The target is pyridoxamine 5'-phosphate oxidase from Actinoallomurus.

Target sequence: MSSTADGGGGLGRRQCLTLLATVPIGRIVHTDRALPAVTPVTFVLDGDVVTVHAEPTLGAAIGGSIVAFQADDVDPRTMTGWSVTVIGRALFTGGPIPRPCSGPPGRPPALRIPVQHTSGMRLGPR

Starting antibody Fv, with heavy (HC) and light (LC) chains each numbered sequentially: VH: QVQLVQSGAEVKKPGASVKVSCKGSGYTFTDYVVHWVRQAPGQRLEWIGEIIAAFDIKKYNQKFKGRVTLTVDISASTAYMELSSLRSEDTAVYYCARWDAIGIRKESGIWGQGTLVTVSS VL: DVVMTQSPLSLPVTPGEPASISCRSSQSFLSGGRPIVVNWYLQKPGQSPQLLIYGNSYRASGVPDRFSGSGSGTDFTLKISRVEAEDVGVYYCMQVGNRQKTFGQGTKVEIK

Predicted structure:
Amino acid sequence: MSSTADGGGGLGRRQCLTLLATVPIGRIVHTDRALPAVTPVTFVLDGDVVTVHAEPTLGAAIGGSIVAFQADDVDPRTMTGWSVTVIGRALFTGGPIPRPCSGPPGRPPALRIPVQHTSGMRLGPR
Amino acid sequence: QVQLVQSGAEVKKPGASVKVSCKGSGYTFTDYVVHWVRQAPGQRLEWIGEIIAAFDIKKYNQKFKGRVTLTVDISASTAYMELSSLRSEDTAVYYCARWDAIGIRKESGIWGQGTLVTVSS
Amino acid sequence: DVVMTQSPLSLPVTPGEPASISCRSSQSFLSGGRPIVVNWYLQKPGQSPQLLIYGNSYRASGVPDRFSGSGSGTDFTLKISRVEAEDVGVYYCMQVGNRQKTFGQGTKVEIK
């Protein structure tokens, strides 16, 4: 067992969340029927929760599972940038509630991934 | 209460430079990205660039690269936009904004009050 | 460069009626194959812009339910289900990229 902070300049949790806030698209890395799957998504951070507008089929496929969410930004001229991966248990919430005369419509479908672990690195020589 | 307060209006001659300040309060300055946007009279909004204070990471609209410099003073919780080699078409209201809707926060963006920069001979 | 084109540019409305604003991008994808992502802003007379919709379809905090966004690919739409007098102003779409952000021309919504 060793502790190291040198995964390409090792980034703390707050730094990772700040960087995630600067891009509109990431990827959910999950398991679909025992196979790895990567699903590109638009997202927002709500505090320390990754929130994704997801179709019900995606929500049903991965709700309750541990997933990774990854985003990055690389300047192609300098080959410098960053990559951030977060891990958490995905929760699928929202979507139309099938209730006769039960009041206002349900909330929009959302997949929420509370950030339980972060891993971030700067990319390139500088 | 979260606020962005900008410096006052400026009148400049062509060829001069202007530096607009944007002081943030009510939040942790290093946790957010500051964007700069301008609006010339009767024209659309135009994104100038952004700065990520914690990392000194800057992105510029290529239209302005070479004339715009974005900086921060973390201890003063203040962002600055400097535009050099001013021309009459640079006459505009310049806004700073904390665009919290991308990524980390889904709140309505917090914008400064705007700074009118007038370039005339 | 991505160009965002709004339609209509002027939209007179009667309070209580629906309104719809279109925003079209000149490209299907940004470089690197990233899809177009759009935010919508309202600039009320004499005010700074305010965010209405982000990430194509997410409503910003405090924005009334009558505002909705949709679209993908090159075509994006802002809808107001029932226009109120306070909704007047200029509406902008903005393409959100990692290194590029581009506003449309604006759509002026006014009471007829």
């Amino acid at each position: 067992m060793s502790s190291t902070a040198d995964g390409g300049g090792g980034l703390g949790r707050r730094q990772c969340l700040t960087l995630l806030a600067t891009v509109p698209i990431g990827r959910i890395v999950h398991t679909d029927r025992a196979l790895p799957a990567v699903t590109p998504v638009t997202f927002v951070l709500d505090g320390d929760v990754v929130t994704v507008h997801a179709e019900p089929t995606l929500g049903a496929a991965i709700g309750g599972s541990i997933v990774a969410f990854q985003a990055d930004d690389v300047d192609p001229r300098t080959m410098t940038g960053w990559s951030v991966t977060v891990i958490g248990r995905a929760l699928f919430t929202g979507g139309p509630i099938p209730r006769p005369c039960s009041g206002p419509p349900g909330r929009p479908p959302a997949l929420r991934i509370p950030v339980q672990h972060t891993s971030g690195m700067r990319l390139g020589p500088r | 209460q979260v606020q962005l307060v900008q410096s006052g209006a400026e009148v400049k001659k062509p060829g001069a430079s202007v530096k607009v300040s944007c002081k943030g309060s009510g939040y942790t300055f290093t946790d957010y990205v500051v964007h700069w946007v301008r609006q010339a009279p009767g024209q659309r909004l135009e994104w100038i660039g952004e700065i990520i204070a914690a990392f000194d990471i800057k992105k510029y609209n290529q239209k302005f690269k070479g004339r715009v410099t974005l900086t921060v003073d973390i201890s003063a919780s203040t962002a600055y936009m400097e535009l050099s080699s001013l021309r009459s078409e640079d006459t505009a209201v310049y806004y700073c904004a904390r665009w919290d809707a991308i990524g980390i926060r889904k709140e309505s963006g917090i914008w400064g009050q705007g700074t009118l920069v007038t370039v005339s001979s | 460069d991505v160009v965002m084109t709004q339609s209509p540019l002027s939209l007179p409305v009667t309070p209580g009626e629906p309104a719809s604003i279109s925003c079209r991008s000149s490209q299907s994808f940004l470089s690197g194959g990233r899809p177009i992502v759009v935010n919508w802003y309202l600039q009320k007379p004499g005010q700074s812009p305010q965010l209405l919709i982000y990430g194509n379809s997410y409503r910003a905090s405090g924005v009334p339910d009558r505002f909705s966004g949709s679209g993908s690919g090159t075509d994006f739409t802002l809808k107001i289900s029932r226009v109120e007098a306070e909704d007047v102003g200029v509406y902008y779409c903005m393409q959100v990229g990692n290194r590029q952000k581009t506003f449309g021309q604006g759509t002026k919504v006014e009471i007829k």

All structures and binding outcomes here are computed predictions, not assay results.

The first variant is HC T30S+I104E, with the starting design as the reference. HC Thr30 in CDR-H1 grazes target Arg14 and Thr18, and HC Ile104 in CDR-H3 grazes target Asp46. The pair is predicted to be harmless but no help, and is not kept. HC Ser30 has no stable partner, while HC Glu104 forms a salt bridge with target Arg107 and lies against target Asp46, whose like charge may offset the gain.

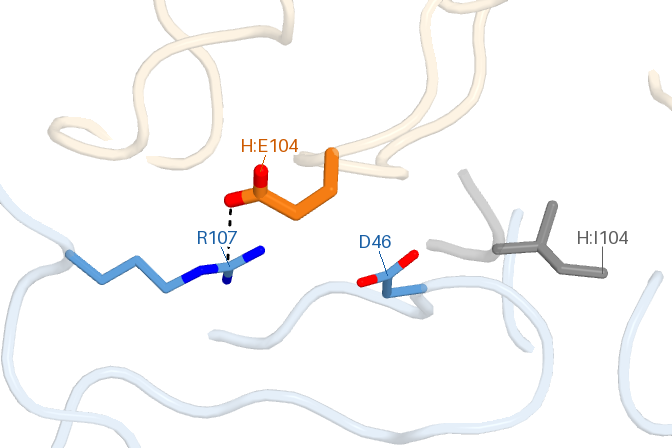
HC I104E with target Asp46 and Arg107, the old side chain in gray, the new one in orange and target residues in blue. Only one of the repeated predictions is pictured each time, with dashes for its possible hydrogen bonds; the text goes by what most predictions agree on, which may be fewer bonds.

Next comes HC K106P + LC Y58K. HC Lys106 in CDR-H3 just reaches target Asp46; LC Tyr58 in CDR-L2 rests on target His53 and hydrogen-bonds to its backbone. Predicted affinity falls sharply, and no reliable complex emerges. Proline may distort the loop, or the aromatic ring may be missed.

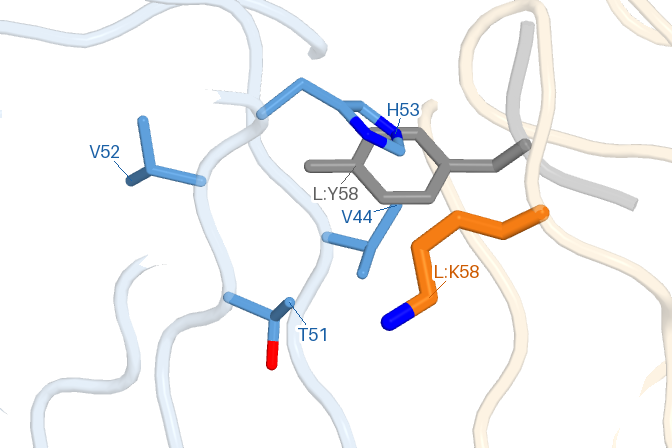
LC Y58K with target Val44, Thr51, Val52 and His53.

HC I52R+I104T replaces a CDR-H2 isoleucine that sits against target Thr22 and a CDR-H3 isoleucine that skims target Asp46. This is a much poorer predicted binder, with no dependable placement. Since HC position 104 has already tolerated glutamate, the long, charged arginine is the likelier cause, though it is not tested alone.

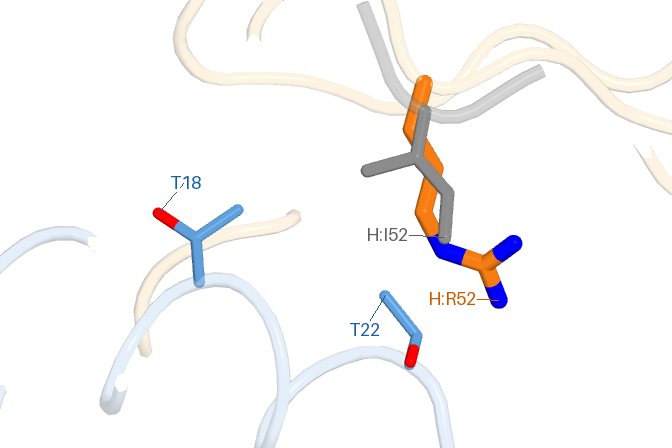
HC I52R with target Thr18 and Thr22.

In HC R105I + LC N98Y, the outgoing CDR-H3 arginine lightly touches target Leu45, and the CDR-L3 asparagine nestles against target Val23 and Asp73. The combination is predicted to be very harmful. Its binding geometry is uncertain, so it is only a guess that tyrosine is too large for the site.

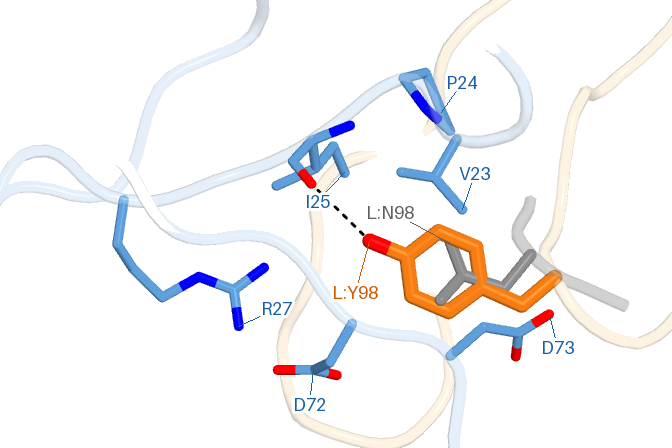
LC N98Y with target Val23, Asp72, Asp73 and their neighbors.

LC V96Y+R99L alters two CDR-L3 residues. LC Val96 contacts target Pro24, while LC Arg99 pairs with target Asp73 and leans on Asp75. Predicted affinity drops steeply, leaving no convincing pose. Leucine cannot complement the acidic patch and tyrosine may crowd the proline; either could be responsible.

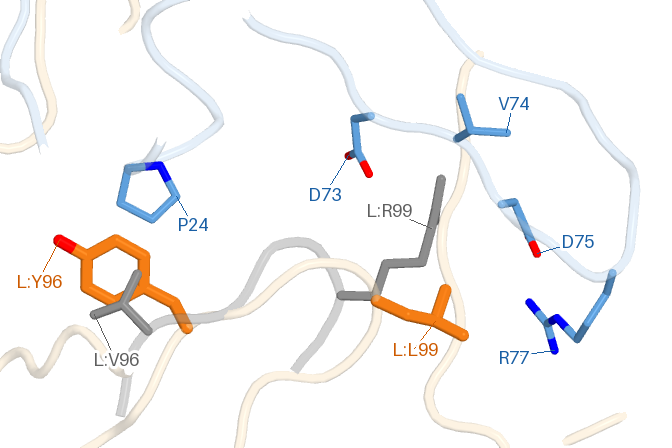
LC V96Y+R99L with target Pro24, Asp73, Val74, Asp75 and Arg77.

The single substitution LC Y58Q removes the tyrosine that packs against and hydrogen-bonds to target His53. The result is a poorer predicted binder. LC Gln58 only brushes target Val44, and a new hydrogen bond from LC Arg99 to the backbone of target Val74 does not compensate. The tyrosine's contacts appear to matter in their own right.

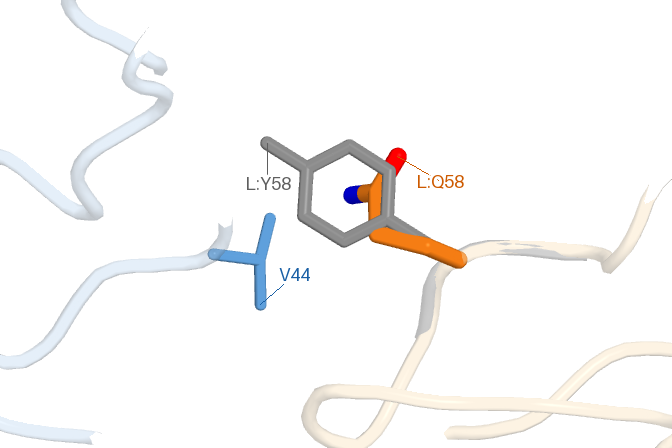
LC Y58Q with target Val44.

LC N98S+R99Y exchanges the asparagine beside target Val23 and Asp73, and the arginine that engages target Asp73 and Asp75. Predicted affinity falls. LC Ser98 makes no lasting contact, and LC Tyr99 trades the salt bridge for hydrogen bonds to target Asp75 and Arg77. The binder also shifts, separating LC Tyr54 from target Val44 and breaking the hydrogen bond from LC Tyr58 to target His53. The original pair may therefore help position the whole light chain.

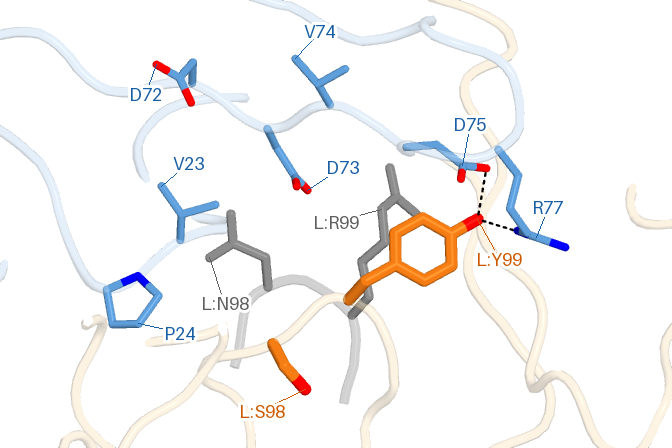
LC N98S+R99Y with target residues including Val23, Asp73, Asp75 and Arg77.

LC V37W changes a CDR-L1 valine seated on target Pro24 and Ile25. This substitution alone is predicted to be severely harmful. The binder cannot be placed with confidence, plausibly because the indole overfills a hydrophobic spot suited to valine.

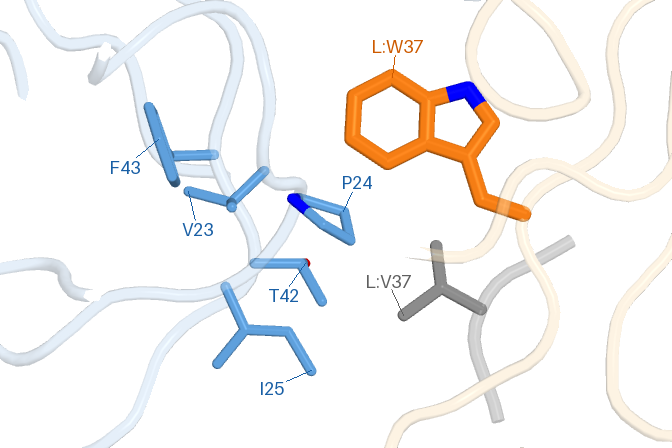
LC V37W with target Val23, Pro24, Ile25, Thr42 and Phe43.

The next variant is HC D31G+F55Y. HC Asp31 in CDR-H1 forms a salt bridge with target Arg14, and HC Phe55 in CDR-H2 lies along the target helix at Gln15, Thr18 and Leu19. It is a far poorer predicted binder, without a trustworthy pose. Glycine gives up the charge pair, and the tyrosine hydroxyl may be costly to bury, but the effects cannot be separated.

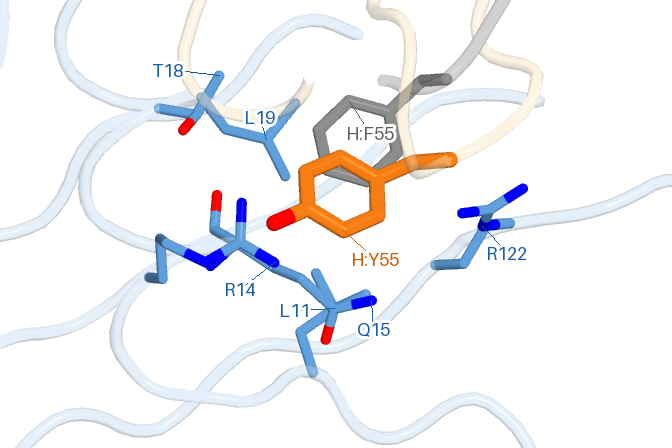
HC F55Y with target residues including Gln15, Thr18, Leu19 and Arg122.

HC V33S swaps out a CDR-H1 valine that presses on target Thr22. Predicted affinity rises, and the variant becomes the reference. HC Ser33 hardly reaches that threonine, and LC Asn98 loses its contact with target Val23, so the contacts do not explain the gain. A smaller, polar side chain may simply sit more easily beside the helix.

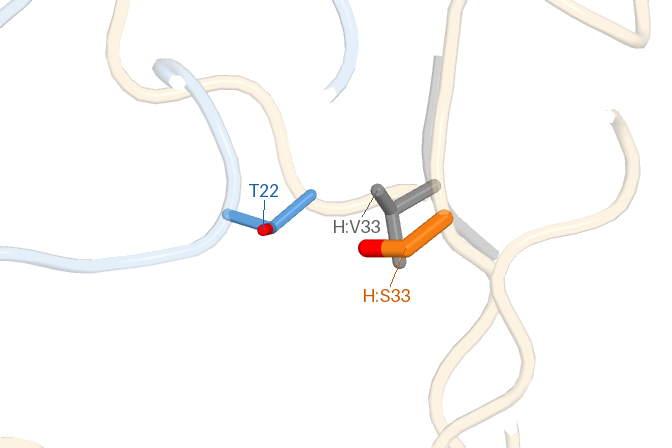
HC V33S with target Thr22.

On this background comes HC I104K+R105D in CDR-H3. HC Ile104 grazes target Asp46, while HC Arg105 now has no consistent partner. The pair is predicted to be helpful and joins the reference. HC Lys104 only skims target Leu45, and HC Asp105 makes no stable contact. Elsewhere, HC Phe55 meets target Arg122 and LC Ser57 hydrogen-bonds to target His53, although HC Lys65 nears the like charge of target Arg77. The benefit may be indirect, perhaps through loop shape.

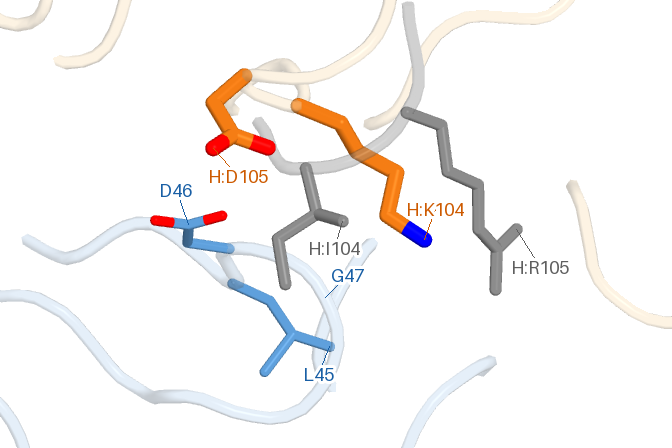
HC I104K+R105D with target Leu45, Asp46 and Gly47.

HC I52E + LC V37L replaces the isoleucine on target Thr22 and the valine that now touches target Pro24, Ile25 and Thr42. Predicted affinity falls far below that of the reference, and no credible complex forms. Charge at HC position 52 and extra bulk at LC position 37 both echo earlier losses, and either might account for this one.

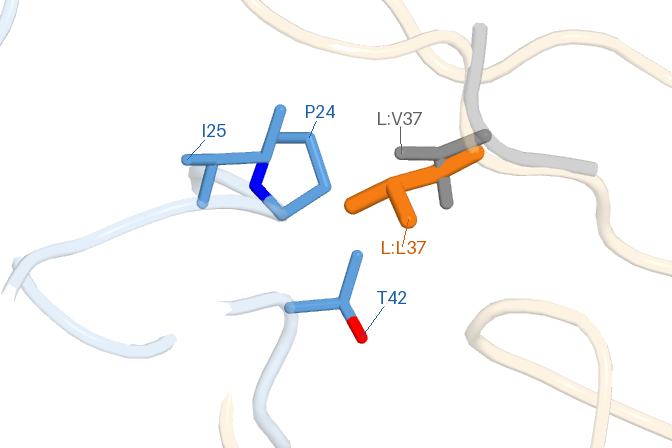
LC V37L with target Pro24, Ile25 and Thr42.

In HC I102V + LC Y54R, the original CDR-H3 isoleucine has marginal contact with target Ala21 and Leu45, and the framework tyrosine rests on target Val44. This is a better predicted binder and takes over as the reference. HC Val102 settles against target Leu17, while LC Arg54 retains the contact with target Val44 and adds a hydrogen bond to the backbone of target Leu45. HC Lys65 is also no longer close to target Arg77. Snugger packing, the added bond and reduced repulsion could each contribute.

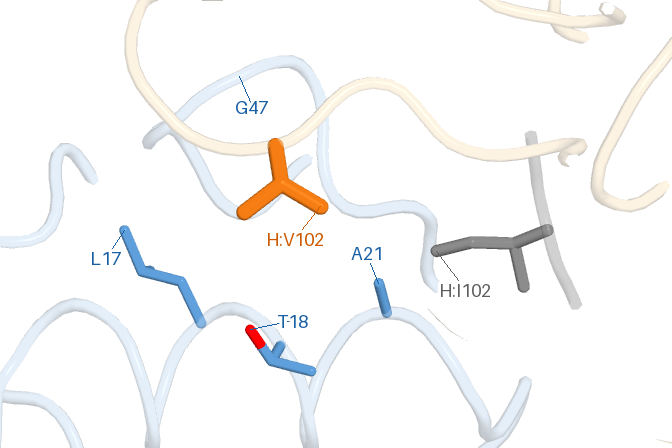
HC I102V with target Leu17, Thr18, Ala21 and Gly47.

HC S33H revisits the CDR-H1 serine that just reaches target Thr22. The substitution is predicted to be harmful and is dropped. HC His33 packs against target Ala21 and Thr22, and HC Asp31 gains packing with target Arg14. Added contact brings no benefit here: serine outperforms both valine and histidine, suggesting that room is limited.

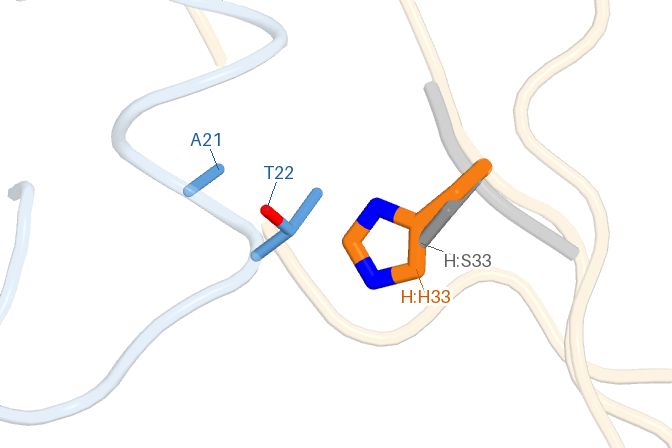
HC S33H with target Ala21 and Thr22.

The best design overall carries HC V33S+I102V+I104K+R105D and LC Y54R. It is a far better predicted binder than the starting design, with a confidently modelled interface.

Final sequence: VH: QVQLVQSGAEVKKPGASVKVSCKGSGYTFTDYSVHWVRQAPGQRLEWIGEIIAAFDIKKYNQKFKGRVTLTVDISASTAYMELSSLRSEDTAVYYCARWDAVGKDKESGIWGQGTLVTVSS VL: DVVMTQSPLSLPVTPGEPASISCRSSQSFLSGGRPIVVNWYLQKPGQSPQLLIRGNSYRASGVPDRFSGSGSGTDFTLKISRVEAEDVGVYYCMQVGNRQKTFGQGTKVEIK

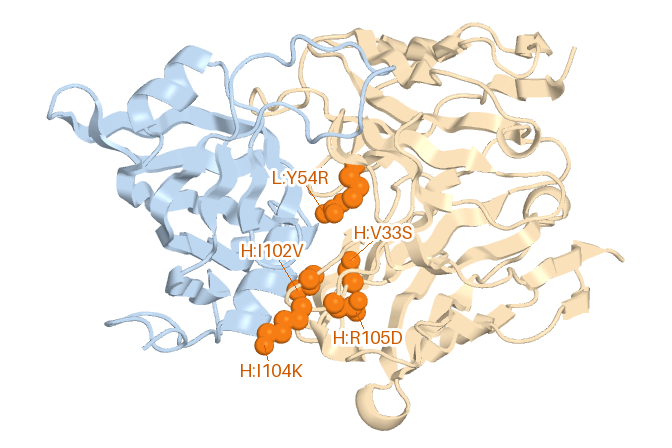
The final complex, with the target in pale blue, the binder in pale orange and side chains that differ from the start as orange spheres.

Along the target helix, the predictions favor an acid at HC 31 facing target Arg14, hydrophobic HC Ile52 and Phe55, a small serine at HC 33, and a compact valine at HC 102 against target Leu17. The backbones of HC Ala101 and Gly103 hydrogen-bond to that of target Gly47, while HC Lys104 and Asp105 are favored as a pair despite little direct contact.

Around target Pro24 and Ile25, they favor small nonpolar side chains: LC Pro35, Val37 and Val96. The target's acidic patch at Asp72, Asp73 and Asp75 suits polar LC Asn98 and basic LC Arg99 and HC Lys59. Near target Val44 and His53, LC Arg54 and Tyr58 combine packing with hydrogen bonds to the target backbone.

The predictions argue most directly against bulk at HC 33 or LC 37 and against losing the tyrosine at LC 58. On the weaker evidence of paired substitutions, they also disfavor charge at HC 52, large rings at LC 96 or 98, and removing the salt bridges of HC Asp31 and LC Arg99.